# Design review of a minibinder against a DsrE family protein

The target was a DsrE family protein from Oscillospiraceae.

Target sequence: MNDSDQKKLAIIWLSVDKQAAIDMALLYARDSLLNGWWQQVELILWGPSVQMAAESEALQQELELLRNVGVEIKVCLACAVRYGVSRQLSDRGYEVRGMGEHLTELLAGSHPVLVI

Starting binder sequence: SEYFRPLLTEAAEFLKKLEEEGTITAEQKKEIARIVHKLMQKGIIKTMDEAEDVIEELVKAMNQ

Predicted complex (target, then binder):
């Protein structure tokens, strides 16, 4: 049971298709926060999305919009280290951290987790 | 809707700058963004000048 006075959604973005990520995962993260459907929305970059976010200007623009309206963005540390982009993403203001512990905390707290 | 996306992008950047300056908190930024987004959806805010005016009024109200 989650805290009844807090609605938080976590979205794990795995998709390798840049346009599908923009049209679905990133769009829902933005709009669900802005429409008030969720009080907190967190987007987790895990796997290939980490490299795509470091390399694609279009995705960087979308992620900046998300952050600027209040979506929390977190990045898998192991993936960021593997792809050599942890400093770049941390310098952009994204929290780069271990995802095993974080996912466990989300699931133990019964927060909804959407994987796309 | 997508027709106001460029306006939303510009307004969100303005809100981020206010947050970085310490003028608003992260929670205030989210609430202002929700209000501005709704007004854009309704066609009430159509330009960045209008968005900035609304944002400034909300900031003044929140900081009293």
């Amino acid at each position: 049971m989650n805290d009844s006075d807090q609605k938080k959604l976590a979205i794990i973005w795995l998709s390798v298709d840049k346009q599908a990520a923009i049209d679905m995962a990133l769009l829902y993260a933005r709009d669900s926060l802005l429409n008030g459907w969720w009080q907190q929305v967190e987007l987790i970059l895990w796997g290939p999305s980490v490299q795509m976010a470091a390399e694609s200007e279009a995705l960087q623009q979308e992620l900046e919009l998300l952050r600027n309206v209040g979506v929390e963005i977190k990045v898998c540390l192991a993936c960021a280290v593997r792809y050599g982009v942890s400093r770049q993403l941390s310098d952009r203001g994204y929290e780069v951290r271990g995802m095993g512990e974080h996912l466990t905390e989300l699931l133990a707290g019964s927060h909804p987790v959407l994987v796309i | 809707s997508e027709y106001f996306r460029p306006l939303l992008t510009e307004a969100a950047e303005f809100l981020k700058k206010l947050e970085e300056e310490g003028t608003i908190t992260a929670e205030q930024k989210k609430e202002i963004a929700r209000i501005v987004h709704k007004l854009m959806q309704k066609g009430i805010i159509k330009t960045m000048d209008e968005a900035e005016d609304v944002i400034e009024e909300l900031v003044k109200a929140m900081n009293q």

All structures and changes in binding described here were computed, and none was measured in the laboratory.

Candidate 1. Glu2→Arg/Lys16→Arg changed a binder loop residue that formed a salt bridge with target Arg30 and a helix 1 residue that lay against target Asn68, near Arg67. So edited, the binder was predicted to bind about as strongly, and the starting design remained the current lead. Arg2 found no steady partner, while Arg16 kept the same neighbors and added a salt bridge to target Glu64. One ion pair may have made up for the other.

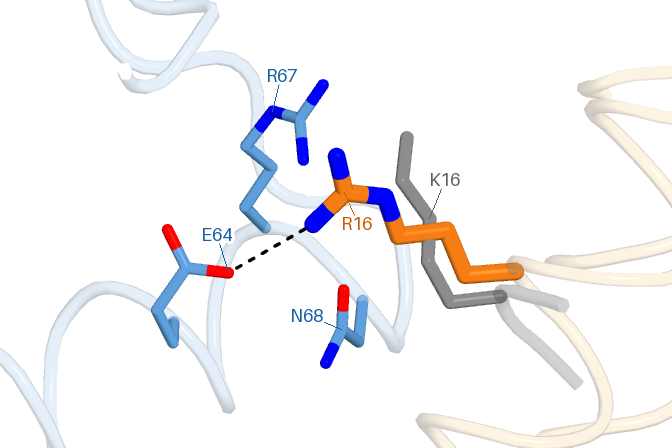
Lys16→Arg beside target Glu64, Arg67 and Asn68, with the old side chain gray, the new one orange and target residues blue. Only one of the repeated predictions is pictured each time, with dashes for its possible hydrogen bonds; the text follows the consensus of the predictions, so the two can differ.

Candidate 2. Glu13→Ala replaced a helix 1 residue that only grazed target Asn68. The variant was expected to bind more strongly and became the current lead. Ala13 grazed Asn68 too, so the contacts did not explain the gain. Alanine's preference for helices may have steadied this part of the binder.

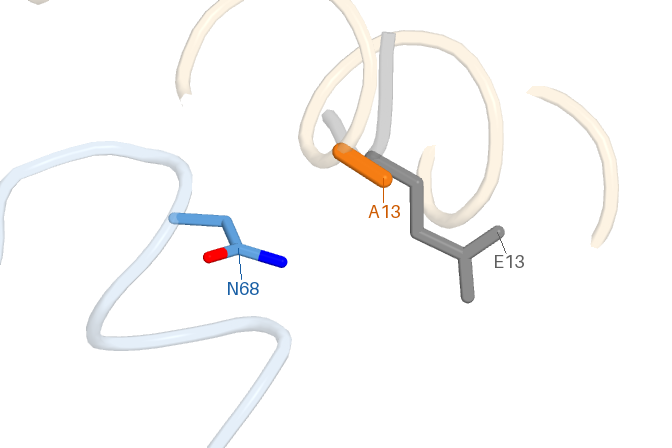
Glu13→Ala beside target Asn68.

Candidate 3. His37→Leu removed a helix 2 ring that rested on target Leu34. The computed effect on binding was strongly negative. Leu37 lay against target Arg30 instead, and other contacts rearranged, with binder Ala12 leaving target Asn68 and binder Lys29 losing its hydrogen bond to the Arg67 backbone. A branched, nonpolar side chain probably seated the helix less well than a flat, partly polar ring.

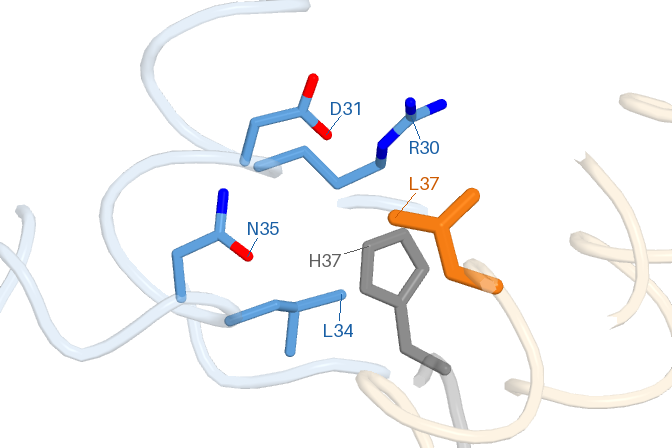
His37→Leu among target Arg30, Asp31, Leu34 and Asn35.

Candidate 4. Arg34→His replaced a helix 2 residue that hydrogen-bonded to the backbone of target Leu33, Trp38 and Gln39 and lay against Leu34 and Gly36. In the model it appeared to compromise binding. His34 reached only the target's Leu34 backbone and Asn35. Histidine was probably too short to follow arginine to the end of the target helix and the loop beyond, where backbone oxygens can accept hydrogen bonds.

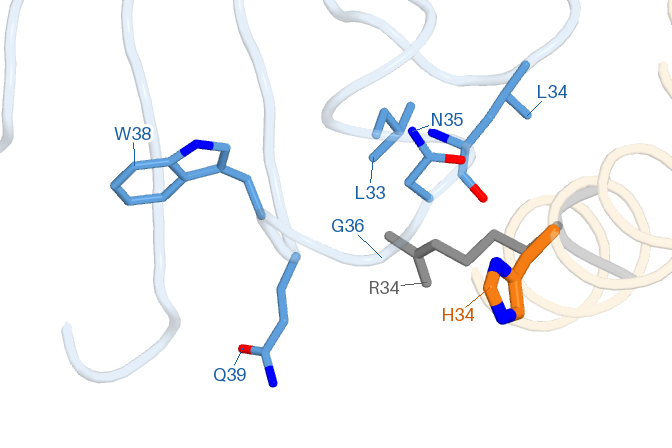
Arg34→His near target Leu33, Leu34, Asn35, Gly36, Trp38 and Gln39.

Candidate 5. Arg5→Lys/Lys30→Leu changed both binding helices. Arg5 had paired with target Glu62 but sat near the like charge of Arg30, while binder Lys30 had touched target Leu33 and Gly70 and hydrogen-bonded to the Gln39 backbone. With both applied, binding was predicted to strengthen, and this became the current lead. Lys5 kept the salt bridge, met target Leu65 and no longer crowded Arg30, and binder Leu30 settled against target Leu33. Less repulsion and better hydrophobic packing may have outweighed lost hydrogen bonds to the target's Gln39 and Arg67 backbone, though neither replacement could be credited separately.

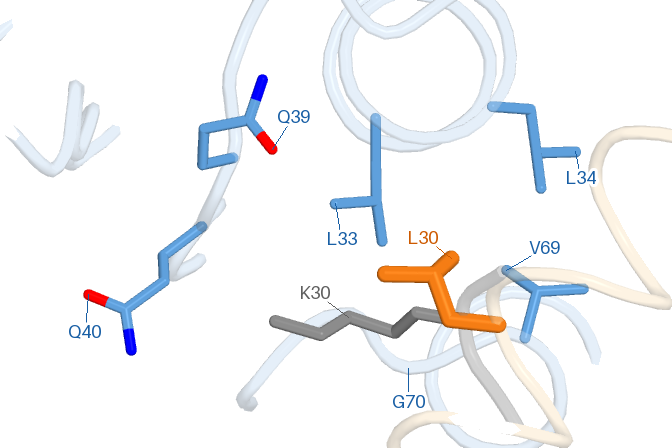
Lys30→Leu among target Leu33, Leu34, Gln39, Gln40, Val69 and Gly70.

Candidate 6. His37→Tyr put a larger ring at the binder position resting on target Leu34. With this replacement the binder was expected to hold the target about as tightly, and the current lead stood. Tyr37 stayed on Leu34 and added a hydrogen bond to target Asp31. The ring seemed to preserve what histidine offered, while the new bond, perhaps competing with water, brought no clear benefit.

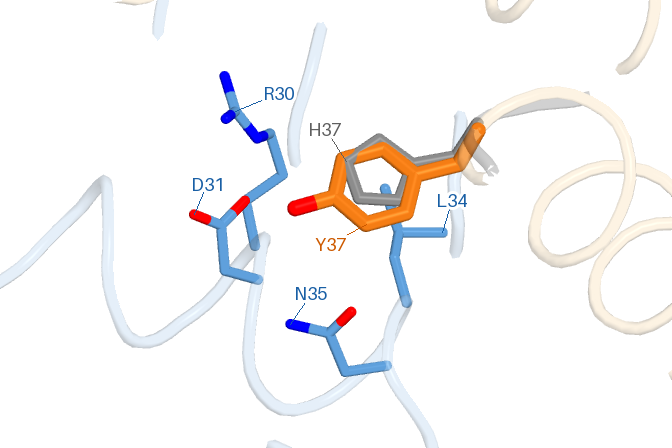
His37→Tyr among target Arg30, Asp31, Leu34 and Asn35.

Candidate 7. Leu8→Lys/Leu30→His replaced the binder leucines lying against target Arg30 and Leu33, respectively. The variant was predicted to bind far more weakly than the current lead. It could not be placed on the target with confidence, so no new contacts could be read. A positive charge beside target Arg30 or a polar ring against Leu33 could each have been responsible.

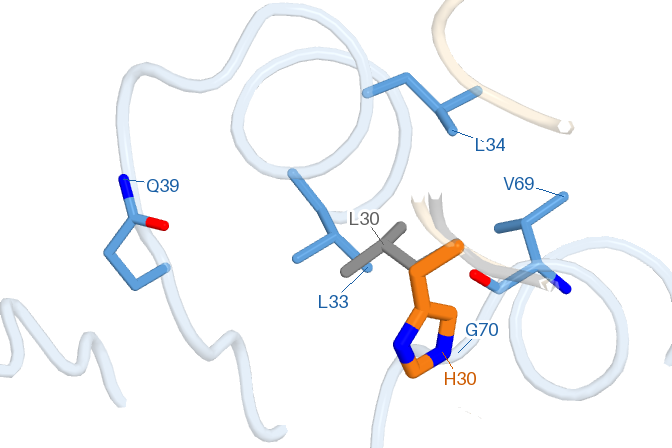
Leu30→His laid onto the earlier design's pose, with target Leu33, Leu34, Gln39, Val69 and Gly70.

Candidate 8. His37→Tyr/Ala61→Glu combined the tyrosine over target Leu34 with a replacement in binder helix 3, where Ala61 had no lasting target contact. The modelled effect on binding was about neutral, and neither was carried forward. Tyr37 again touched Leu34 and bonded to target Asp31. Glu61 also stayed clear of the target, which probably explained why it made so little difference.

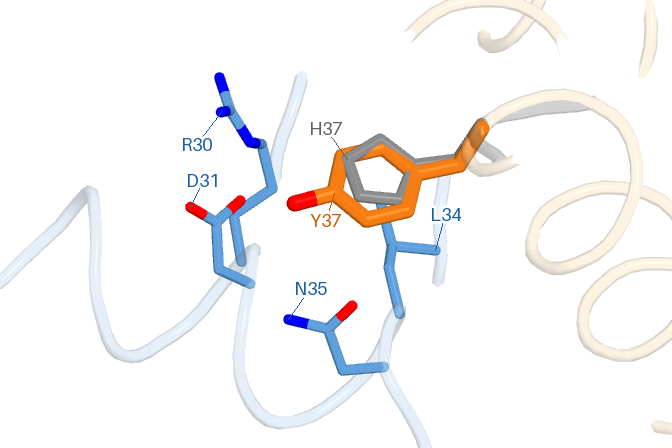
His37→Tyr with target Arg30, Asp31, Leu34 and Asn35.

Candidate 9. Lys29→Glu/Ala33→Gly altered helix 2, where Lys29 hydrogen-bonded to the backbone of target Asn68 and Ala33 brushed target Leu34. The pair appeared to compromise predicted binding severely. No reliable binding arrangement emerged. Glutamate cannot donate a hydrogen bond to a backbone oxygen as lysine does, and glycine tends to loosen helices, so either or both may have been at fault.

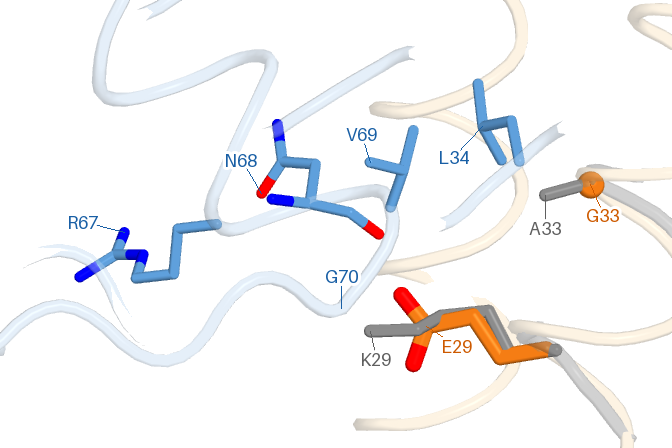
Lys29→Glu/Ala33→Gly laid onto the earlier design's pose, with target Leu34, Arg67, Asn68, Val69 and Gly70.

Candidate 10. Lys5→Tyr replaced the binder residue that paired with target Glu62 and touched Leu65. Once it was applied, the modelled hold on the target weakened sharply. Tyr5 contacted target Arg30, Glu62 and Leu65 and hydrogen-bonded to Glu62, but binder Leu8 came away from Arg30. The extra packing apparently could not replace a positive charge facing Glu62, and the ring may have crowded its neighbor.

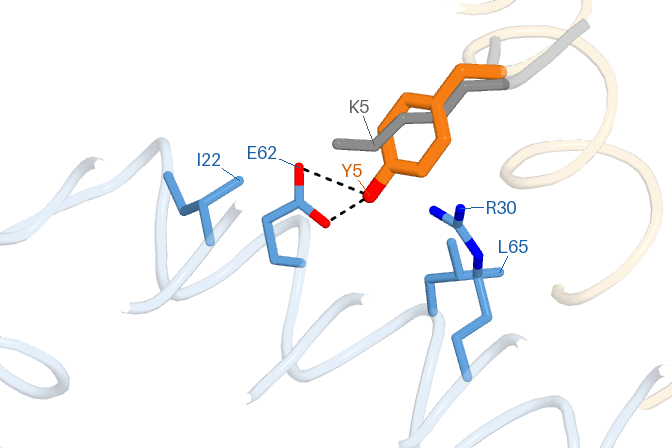
Lys5→Tyr among target Ile22, Arg30, Glu62 and Leu65.

Candidate 11. Glu2→Tyr/Leu8→Phe replaced two binder residues in contact with target Arg30, the glutamate through a salt bridge that also put it near the like charge of target Asp31. Edited this way, the binder was predicted to bind less strongly. Tyr2 lay against Arg30 and hydrogen-bonded to it, Phe8 moved to target Leu34, Leu65 and Val69, and binder Lys5 lost touch with Leu65. The larger ring at position 8 may have disturbed the fit, but its share could not be separated from that of the lost salt bridge.

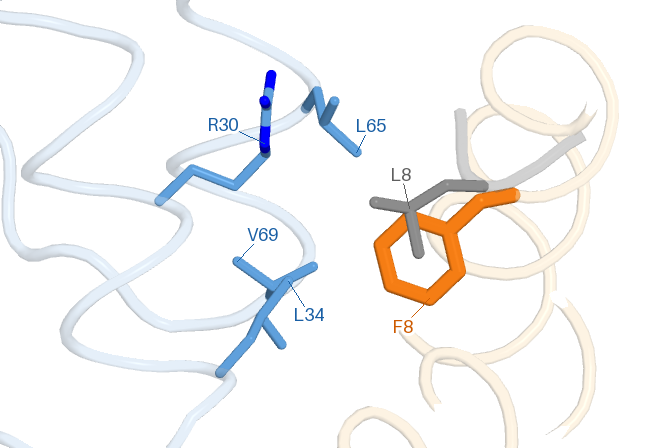
Leu8→Phe among target Arg30, Leu34, Leu65 and Val69.

Candidate 12. Leu30→Phe enlarged the binder side chain resting on target Leu33. This variant was expected to show much weaker binding than the current lead. Phe30 lay against target Asn68, Val69 and Gly70 instead. Binder Lys29 and Arg34 lost their hydrogen bonds to the target's Asn68 and Trp38 backbone, respectively, although binder Lys16 gained a salt bridge to target Glu64. The ring was probably too bulky for leucine's place and pushed helix 2 out of position.

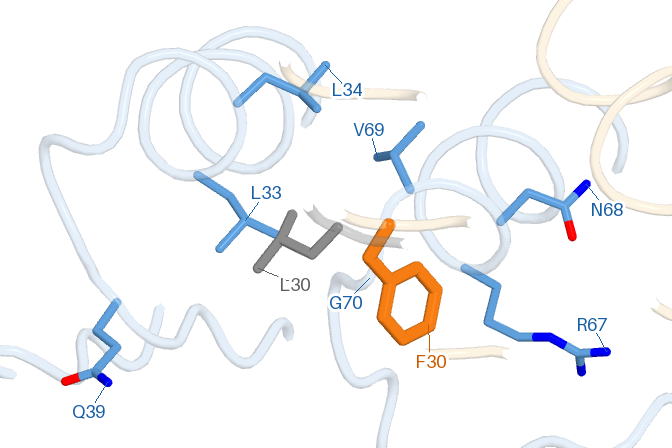
Leu30→Phe among target Leu33, Leu34, Gln39, Arg67, Asn68, Val69 and Gly70.

Candidate 13. Phe4→Leu/Leu30→Ala shrank a binder residue that skimmed target Arg30 and the one lying on target Leu33. The predicted effect on binding was strongly negative. Leu4 made no steady contact and Ala30 scarcely reached target Val69. Binder Leu8 shifted from target Arg30 to Leu34, and hydrogen bonds from binder Lys29 and Arg34 to the target's Asn68 and Leu33 backbone disappeared. Leaving Leu33 uncovered was a plausible cause, though position 4 may have contributed.

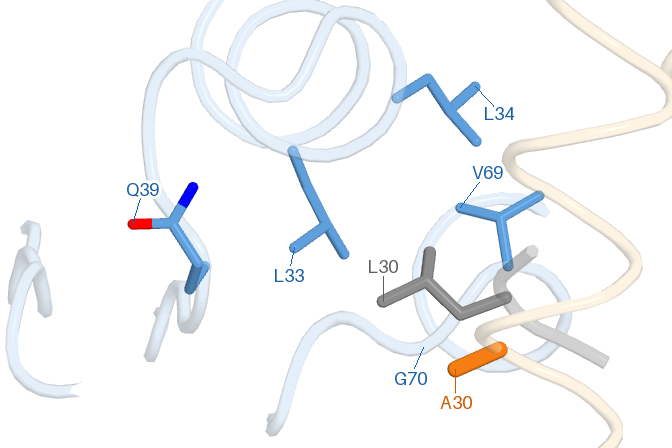
Leu30→Ala among target Leu33, Leu34, Gln39, Val69 and Gly70.

Candidate 14. Leu8→Ala trimmed the helix 1 residue that lay against target Arg30. By the calculation, it appeared to compromise binding badly. Ala8 only grazed target Leu65, and the binder shifted, bringing its Tyr3 onto target Ile22 and its Phe4 onto target Leu26 and Arg30. The salt bridges from binder Glu2 and Lys5 were both lost. Leucine's bulk seemed to have held this end of the binder in register.

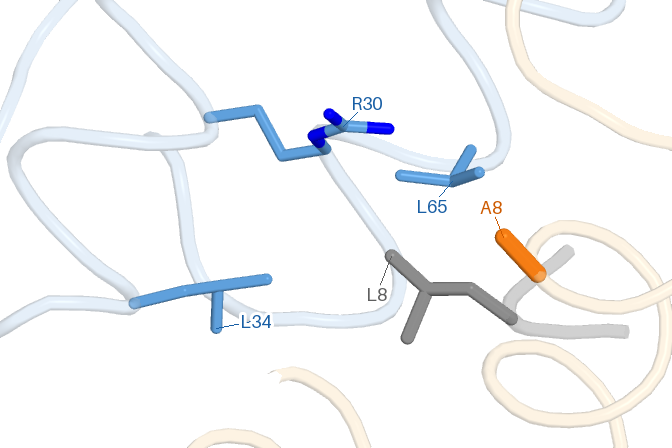
Leu8→Ala near target Arg30, Leu34 and Leu65.

Candidate 15. Ala12→Leu/Ala13→Gly changed neighbors in helix 1, the first sitting against target Asn68 and the second just brushing it. With both in place, binding was expected to weaken greatly. Leu12 reached target Leu65 and Val69 and made a backbone hydrogen bond with Asn68, binder Thr9 met Leu65, and Gly13 still brushed Asn68. These contacts did not account for the loss. Leucine may have been too large for a close approach, or glycine may have destabilized the helix.

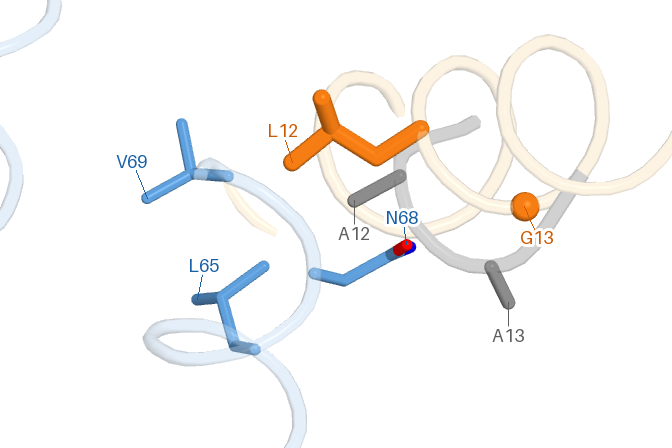
Ala12→Leu/Ala13→Gly beside target Leu65, Asn68 and Val69.

Candidate 16. Lys5→Glu reversed the charge of the binder residue that faced target Glu62 and touched Leu65. So changed, the binder was predicted to bind far less strongly. Glu5 paired with target Arg30, binder Glu2 lost its own salt bridge to that arginine, and binder Phe4 met target Ala58 and Gln61. As with tyrosine, the result suggested that position 5 needed a positive charge for Glu62.

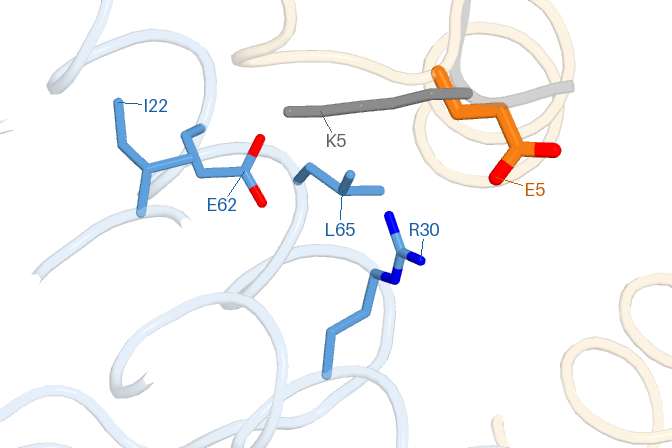
Lys5→Glu among target Ile22, Arg30, Glu62 and Leu65.

Candidate 17. Lys16→Tyr/Arg34→Phe replaced the binder lysine lying on target Asn68 and the arginine that touched target Leu34 and bonded to the Leu33 and Trp38 backbone. The variant's expected binding fell far below that of the current lead. Its position on the target was too uncertain to interpret. Phenylalanine cannot make arginine's hydrogen bonds, which fitted the loss seen with histidine at position 34, but Tyr16 was never tested alone.

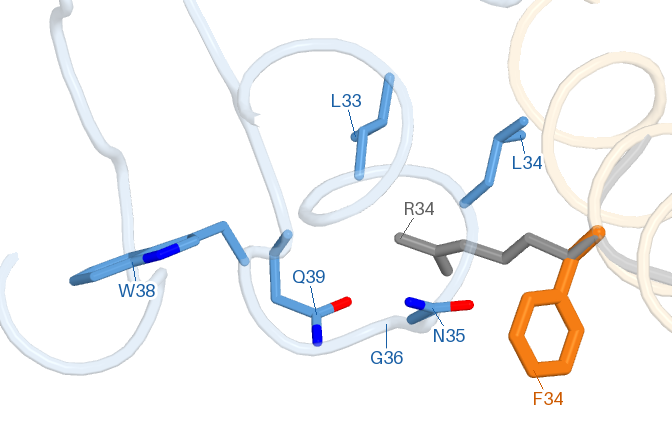
Arg34→Phe laid onto the earlier design's pose, with target Leu33, Leu34, Asn35, Gly36, Trp38 and Gln39.

Candidate 18. Gln41→Lys changed a helix 2 residue in faint contact with target Asn35. Its computed effect on binding was roughly neutral, so the current lead was kept. Lys41 hydrogen-bonded to Asn35, but at the rim of the interface such a bond was probably worth little more than one to water.

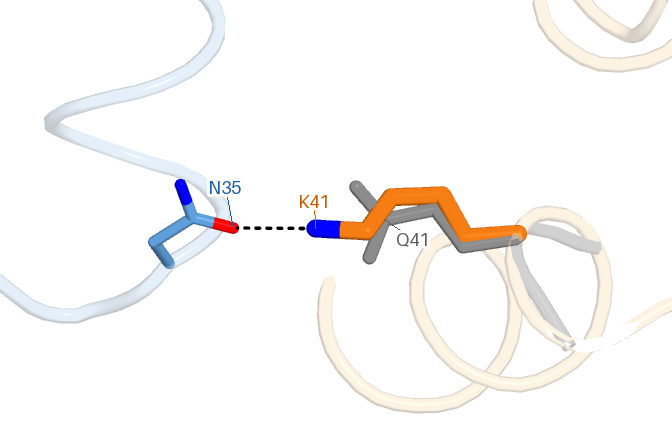
Gln41→Lys beside target Asn35.

Candidate 19. Ala12→Lys/Leu30→Pro replaced the binder residues lying against target Asn68 and Leu33, respectively. Together they appeared to compromise modelled binding severely. The model offered no dependable placement. Proline may have broken helix 2, and lysine may not have fitted the space that alanine occupied, but the two could not be told apart.

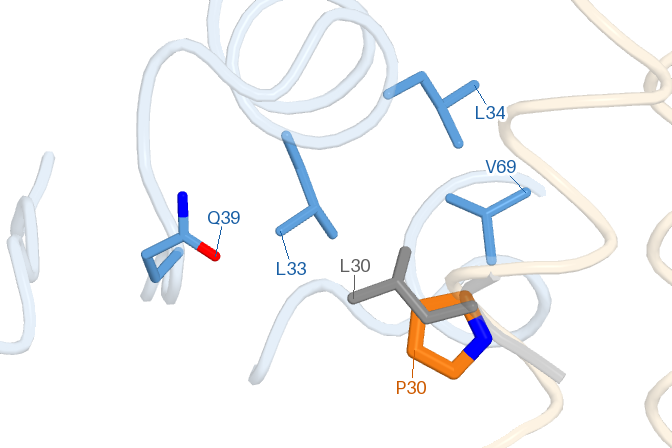
Leu30→Pro laid onto the earlier design's pose, with target Leu33, Leu34, Gln39 and Val69.

The best design overall was candidate 5, which carried Arg5→Lys/Glu13→Ala/Lys30→Leu. It was predicted to bind far better than the starting design, and its interface was modelled with confidence.

Final binder sequence: SEYFKPLLTEAAAFLKKLEEEGTITAEQKLEIARIVHKLMQKGIIKTMDEAEDVIEELVKAMNQ

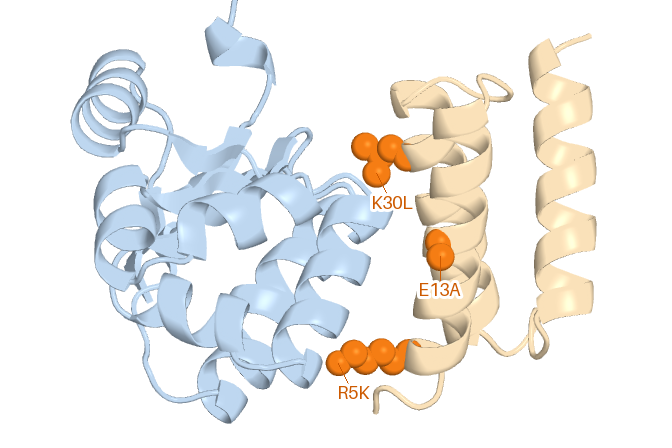
The whole final complex, with the target pale blue, the binder pale orange and side chains that differ from the start shown as orange spheres.

Along binder helix 1, the predictions favored a positive side chain at position 5, with lysine pairing with target Glu62 and touching Leu65, and leucine at position 8 against target Arg30. They favored alanine at position 13 and, less certainly, at position 12 against target Asn68. Binder Glu2 paired with target Arg30 and Lys16 rested on Asn68, but exchanging both for arginine made little predicted difference.

Along helix 2, they favored leucine at position 30 on target Leu33, arginine at position 34 to reach the target's Leu33 and Trp38 backbone, and a ring with a polar group, histidine or tyrosine, at position 37 on target Leu34. Binder Lys29, bonded to the target's Asn68 backbone, also seemed worth keeping, though it was never replaced alone.

The predictions argued most directly against tyrosine or glutamate at binder position 5, alanine at 8, phenylalanine at 30, histidine at 34 and leucine at 37. Glycine and proline in the binding helices were suspect too, although they only appeared alongside other replacements. Added hydrogen bonds to target Asp31 or Asn35 brought no clear gain. Overall, the predictions favored moderately sized hydrophobic side chains that left the binder's lysines and arginine within reach of target Glu62 and the target backbone.